The target is a Halobacterial output domain-containing protein from unclassified Halobacteriales.

Target sequence: MSQSTTIRMSEFDVEGTEPLSRTIYGAVAEAKGVDPLDLAPLAQVIDCDSLDKFVAQSSDNVTFSIQFEYAGCRVTITETEISIDPKEDS

Starting nanobody, numbered sequentially along the chain: QVQLVESGGGLVQAGGSLRLSCAASGFISDSDPMGWYRQAPGKEREFVAAIVASINATYYADSVKGRFTISRDNAKNTVYLQMNSLKPEDTAVYYCAVTSSYRNDDPSEYSYWGQGTQVTVSS

Computed backbone of the complex, before any changes:
Amino acid sequence: MSQSTTIRMSEFDVEGTEPLSRTIYGAVAEAKGVDPLDLAPLAQVIDCDSLDKFVAQSSDNVTFSIQFEYAGCRVTITETEISIDPKEDS
Amino acid sequence: QVQLVESGGGLVQAGGSLRLSCAASGFISDSDPMGWYRQAPGKEREFVAAIVASINATYYADSVKGRFTISRDNAKNTVYLQMNSLKPEDTAVYYCAVTSSYRNDDPSEYSYWGQGTQVTVSS
């Protein structure tokens, strides 16, 4: 079935070559145990550019929470982690 | 081109609650942060809380987290600030503001401001 996944923000390469949206896409596919090609594009659910800019530009002394649903998973992003929680419905 | 109108301020005793509203007229992108700053007499204007509707992001200054909650009603183009467990130190004029910048700790990045609503917390 599906499994929850958590990625620490300290392990995320914000200056690397991989945007946050790609990390979310891959993590959701893994959590659901599906081929990534079977997932709808993340951009149909959320503004990927705004998401990347917000996380990159947010101030260090501000706490934040971003929550949305994608491909049957609840995605939560905070200053400390990215959480992918598959919903129990099929 | 955009007007912001705050309401809900007033006098309340310490430990009490207030709910502020900010109604926007004119066009605001749901990707633009919308939220609240406050300014006490003799102090600089400081960030309180903001929301970015397009990514469902909420964020708070450390001084208010756990006590204040921001929310948005997209159908009414209105942002709310629920203020609980109020302290005398929360006394200030609260300003609604909108920006196209995610730098929420710098008031110079904000493009539109309301006139402000007074919140007074008595001990």
């Amino acid at each position: 079935m599906s499994q929850s996944t958590t990625i620490r923000m300290s392990e995320f390469d914000v200056e690397g070559t991989e945007p946050l949206s790609r990390t979310i896409y891959g993590a959701v596919a893994e959590a659901k145990g599906v081929d990534p090609l079977d997932l709808a594009p993340l951009a149909q659910v959320i503004d990927c550019d705004s998401l990347d800019k917000f996380v990159a530009q947010s101030s260090d002394n501000v706490t934040f929470s971003i929550q949305f649903e994608y491909a049957g998973c609840r995605v939560t992003i905070t200053e400390t982690e990215i959480s992918i929680d598959p919903k129990e419905d099929s | 081109q955009v007007q912001l109108v705050e309401s809900g301020g007033g006098l309340v005793q310490a430990g009490g609650s207030l709910r502020l509203s900010c109604a926007a007229s004119g066009f605001i992108s749901d990707s633009d942060p919308m939220g609240w700053y406050r300014q006490a007499p003799g102090k600089e204007r400081e960030f309180v809380a903001a929301i970015v509707a397009s990514i469902n992001a909420t964020y708070y200054a450390d001084s208010v987290k756990g006590r204040f909650t921001i929310s948005r009603d997209n159908a009414k183009n209105t942002v709310y600030l629920q203020m609980n467990s109020l302290k005398p130190e929360d006394t200030a004029v609260y300003y609604c503001a909108v920006t196209s910048s995610y730098r929420n700790d710098d008031p110079s990045e904000y493009s539109y401001w309301g006139q402000g609503t007074q919140v007074t917390v008595s001990s």

All structures are computed rather than measured, as is every judgment that a mutation strengthens, weakens or preserves binding.

The first design applies N104G+D105T to CDR3 of the starting template. N104 grazes target S59 and V62, and D105 hydrogen-bonds to that serine. The pair is predicted to make no appreciable difference to binding and is not kept. G104 has no lasting contact and T105 only brushes S59 and V62, so the lost hydrogen bond seems dispensable here.

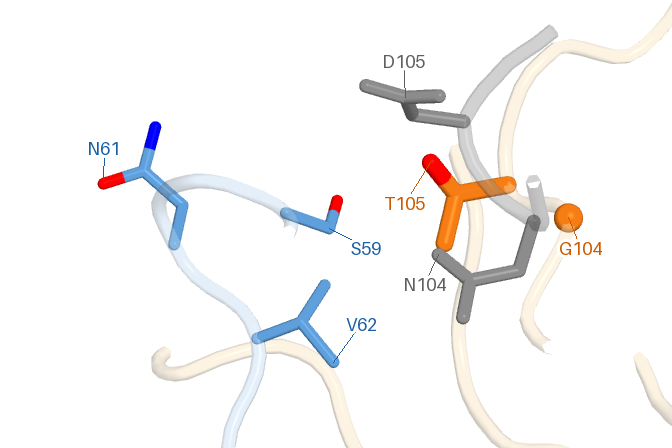
N104G+D105T beside target S59, N61 and V62, with old side chains gray, new ones orange and target residues blue. These views use one predicted model apiece and draw its polar contacts as dashes; the discussion ignores those that don't recur across predictions.

In T58E+N104T, the CDR2 residue T58 starts out hydrogen-bonded, backbone to backbone, with target strand residue S65, while N104 grazes S59 and V62. Following these mutations, the complex is predicted to be more stable, and the design becomes the template. E58 retains the backbone bond, and T104 settles against target V62. Threonine's methyl group may suit that nonpolar neighbor, but neither mutation can be credited alone.

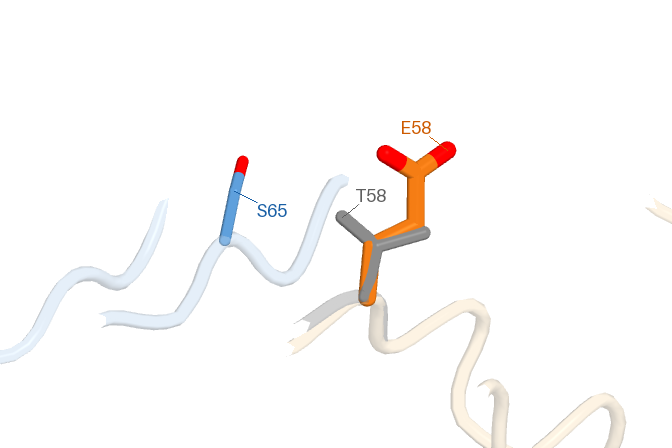
T58E with target S65.

P33A+R103I changes a CDR1 proline with no steady target contact and a CDR3 arginine that skims target Q57. This design probably binds more loosely than the template, by prediction, and is dropped. A33 remains out of contact and I103 still skims Q57. Elsewhere, binder V52 gains contact with target F54 as A57 loses it, but the contacts offer no clear explanation.

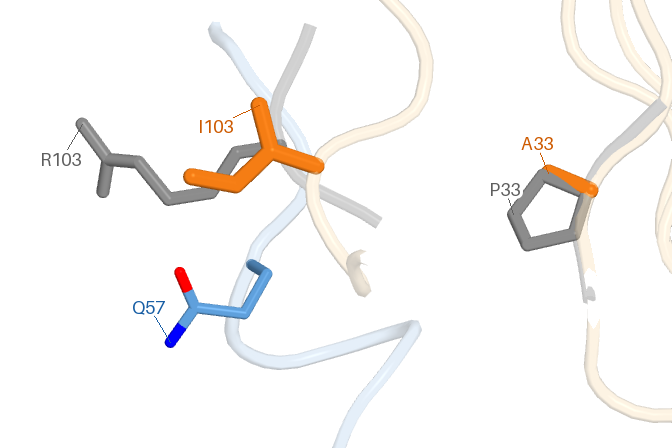
P33A+R103I with target Q57.

A57F enlarges a CDR2 alanine that nestles against target F54 and I66. The modelled interface after this mutation is far less stable, and alanine stays. No reliable binding arrangement emerges. Although the surroundings are hydrophobic, a space that fits a methyl group probably cannot accept a phenyl ring.

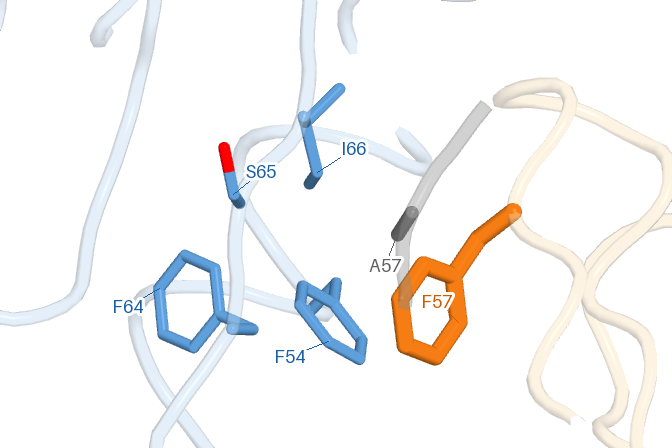
A57F with target F54, F64, S65 and I66.

S31N alters a CDR1 serine in faint contact with target helix residue S50. It is predicted to leave binding much the same and is not adopted. N31 hydrogen-bonds to S50, but an exposed polar group already bonds with water, so changing partners may gain little.

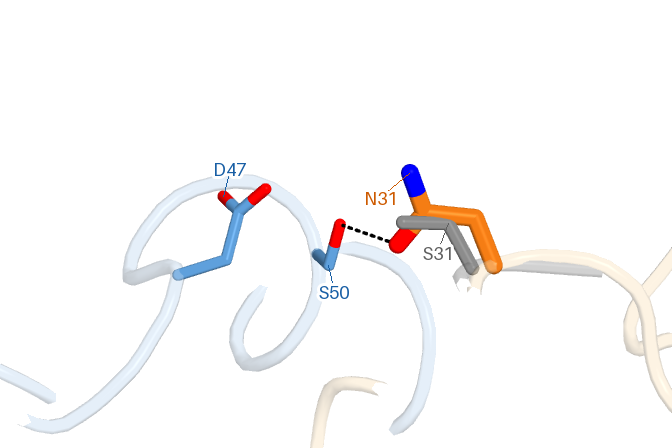
S31N with target D47 and S50.

E58T+R103G restores threonine where E58 pairs with the backbone of target S65, and removes the arginine side chain that skims target Q57. The resulting complex is computed to be much less stable, and both mutations are discarded. The backbone pairing survives, but G103 makes no steady contact, binder Y102 leaves Q57, and framework D62 loses target N61. Glycine may loosen CDR3, although the reversion at 58 could also contribute.

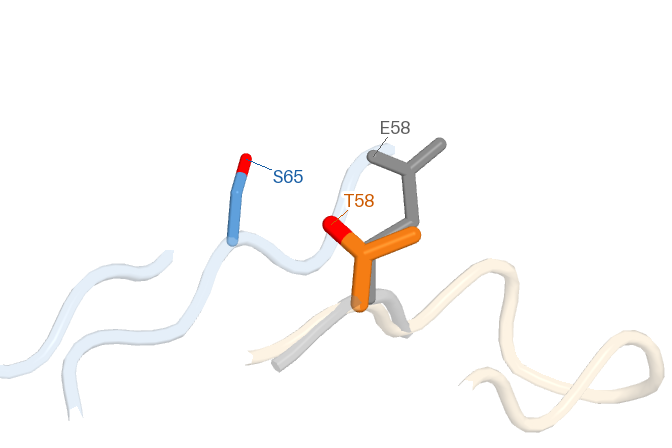
E58T with target S65.

T104L puts a larger hydrophobic side chain in place of the threonine resting against target V62. Predicted binding is far looser than the template's, so threonine remains. L104 gives up V62 and only grazes target F54, while binder D105 takes up contacts with V62 and S59. Leucine appears to fit the threonine's site poorly in this setting.

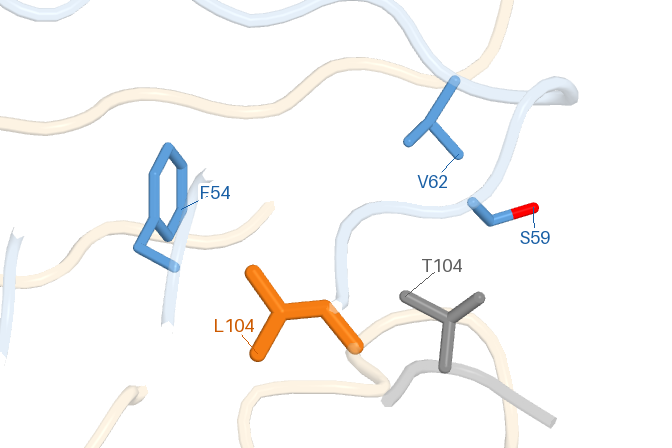
T104L with target F54, S59 and V62.

I55H replaces a CDR2 isoleucine lying among target I46, S50, L51 and F54. The interface is plausibly less stable afterward, according to the model, and the mutation is rejected. H55 keeps those neighbors, reaches I66 and hydrogen-bonds to S50, while binder A57 loses target F54. Burying a polar ring in this largely hydrophobic patch probably costs more than the added contacts repay.

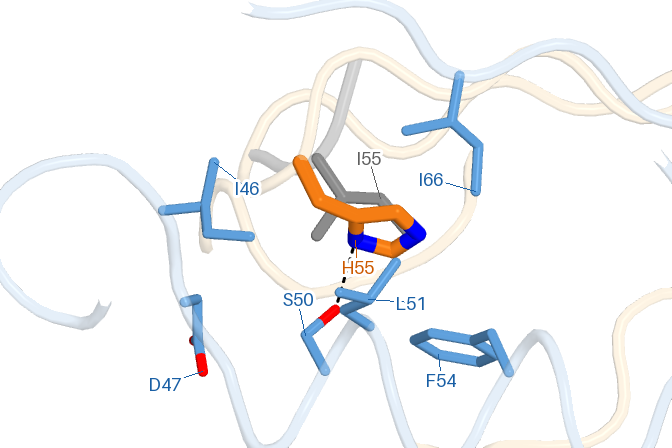
I55H with target I46, D47, S50, L51, F54 and I66.

S31N+T104L combines two earlier mutations, at residues that graze target S50 and rest against V62, respectively. Together they are predicted to leave binding about unchanged, and the template stands. N31 again bonds to S50, and L104 now lies fully against target F54, which trades contacts with binder A57 and Y59 for P33 and V52. This repacking may offset leucine's cost, suggesting that the effects of mutations need not add up.

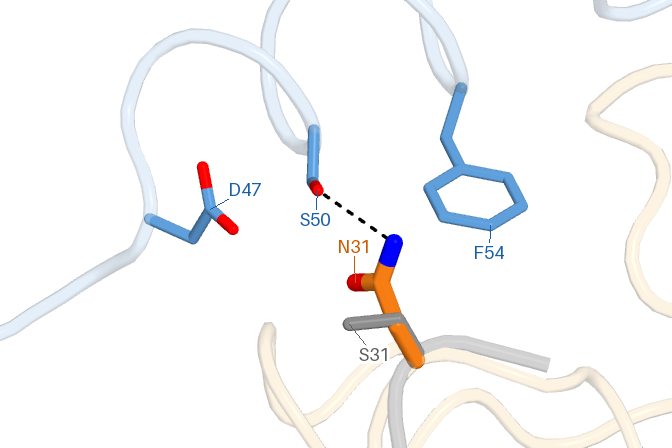
S31N with target D47, S50 and F54.

N56F exchanges a CDR2 asparagine that hydrogen-bonds to the backbone of target Q67. Following the mutation, the modelled complex is more stable, and this design is the new template. F56 lies against target I46 and F68, while binder S31, S54 and I55 all gain contacts with target D47. The ring likely buries enough nonpolar surface to outweigh the lost bond, and may help seat CDR2 against the target loop.

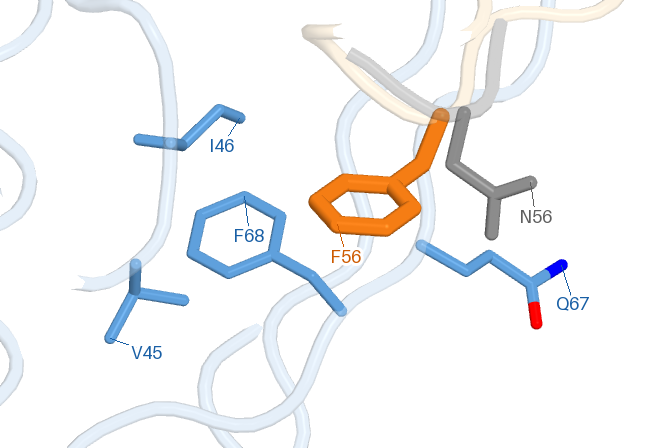
N56F with target V45, I46, Q67 and F68.

P33A is now made alone, at the proline that has no steady target contact. Binding is predicted to be tighter than the template's, and the mutation is carried forward. A33 also stays clear of the target, but in CDR3 the backbone of S100 bonds to target K53, and R103 closes against target Q57. Removing the rigid proline may let neighboring loops settle. This casts suspicion on R103I in the earlier pair, though the template has since changed.

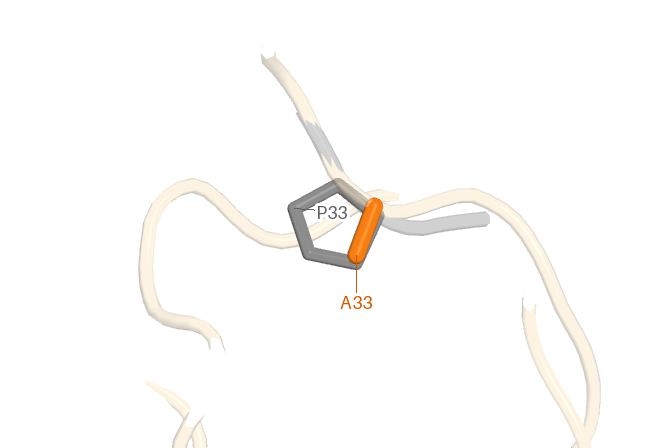
P33A, with no target residue close enough to be drawn.

F56N+T104L changes the phenylalanine against target I46 and F68 and the threonine against V62. The computed interface becomes much less stable, and neither mutation is retained. N56 bonds to the backbone of target Q67 and L104 moves onto target F54, while the hydrogen bonds from binder S31 and S54 to target D47 vanish. Both mutations may contribute, since each installs a residue that fared worse in a single comparison.

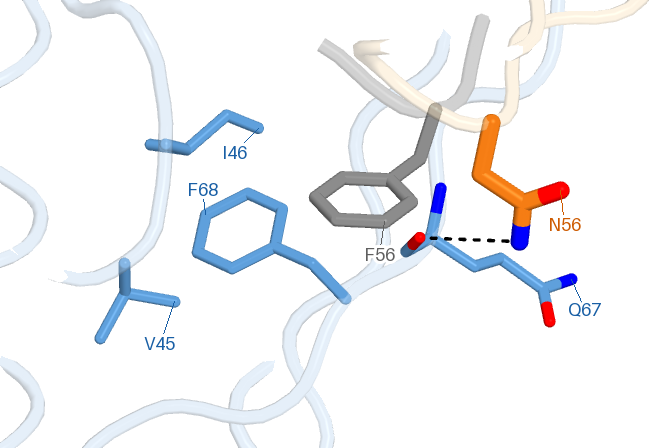
F56N with target V45, I46, Q67 and F68.

Y102R+R103P alters adjacent CDR3 residues. Y102 lies across target K53, F54 and Q57 and bonds to Q57 through its backbone, and R103 also leans on Q57. The pair is predicted to make binding much weaker and is set aside. R102 bonds to the backbone of target F54 and Q57, and P103 meets F54, but binder A57 and Y59 lose that ring. Either the missing tyrosine or the proline's constraint could be responsible.

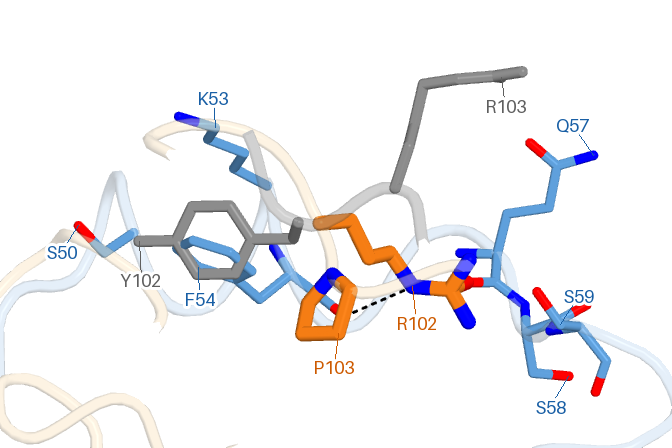
Y102R+R103P with target K53, F54, Q57 and S58.

Y102R alone tests the tyrosine covering target K53, F54 and Q57. The complex is again predicted to be far less stable, so tyrosine stays. R102 still touches K53 and Q57 but loses F54, and its positive charge sits close to the lysine's. Repulsion may add to the cost here, but the loss shared by both arginine designs is the aromatic ring.

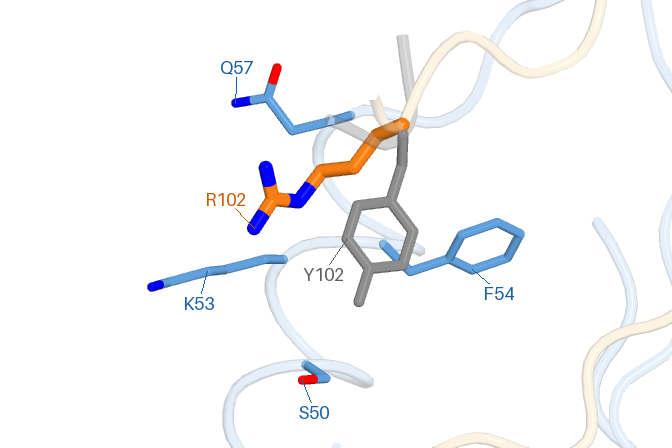
Y102R with target S50, K53, F54 and Q57.

I55L substitutes an isomer for the isoleucine contacting target I46, D47, S50, L51 and F54. In the model, this design binds far more loosely than the template, and it is not kept. L55 retains all these neighbors except D47, and the hydrogen bonds from binder S31 and S54 to that aspartate also disappear. With size and hydrophobicity conserved, isoleucine's branching near the backbone is the likely distinction.

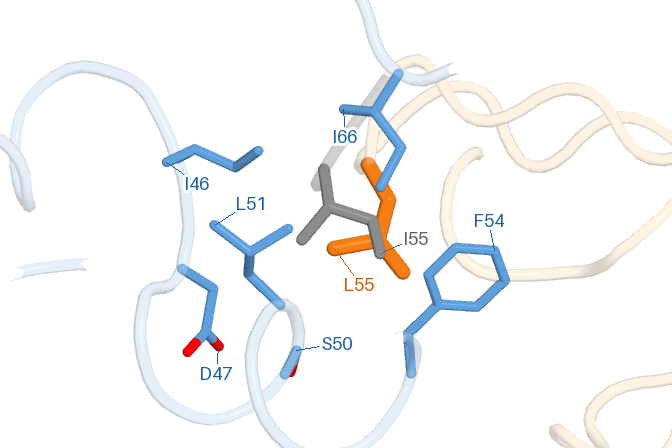
I55L with target I46, D47, S50, L51 and F54.

T104S removes a methyl group from the threonine against target V62. The modelled interface is plausibly as stable as before, and the template is unchanged. S104 hydrogen-bonds to target S59 instead, so a small hydroxyl-bearing residue can apparently serve in either way.

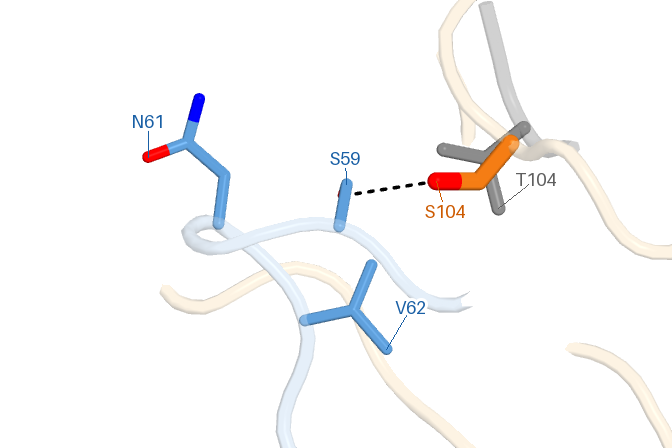
T104S with target S59, N61 and V62.

The best design carries P33A+N56F+T58E+N104T and is predicted to bind far better than the starting nanobody, with a confidently modelled interface.

Its sequence: QVQLVESGGGLVQAGGSLRLSCAASGFISDSDAMGWYRQAPGKEREFVAAIVASIFAEYYADSVKGRFTISRDNAKNTVYLQMNSLKPEDTAVYYCAVTSSYRTDDPSEYSYWGQGTQVTVSS

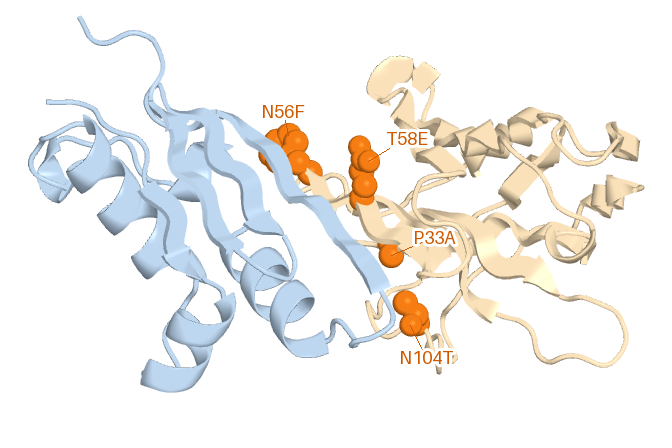
The whole final complex, with the target pale blue, the binder pale orange and side chains that differ from the start as orange spheres.

The predictions favor a binder that fits closely over the target's hydrophobic patch of I46, L51, F54, I66 and F68. CDR2 carries much of this interface, with isoleucine at 55, an aromatic ring at 56 and a small side chain at 57, supported by Y59 against target F54, V62 and F64. Backbone hydrogen bonds from binder S54, E58, Y60 and D62 to target D47, S65, T63 and N61, respectively, hold this surface in register.

In CDR3, the predictions favor tyrosine at 102 against target K53, F54 and Q57, and threonine or serine at 104. Arginine at 103 seems worth retaining, although it is never changed alone. Away from direct contact, alanine is preferred to proline at 33. They disfavor histidine or leucine at 55, a bulky ring at 57, arginine at 102 and, in most settings, leucine at 104. Across these designs, side-chain fit appears to matter more than an extra hydrogen bond.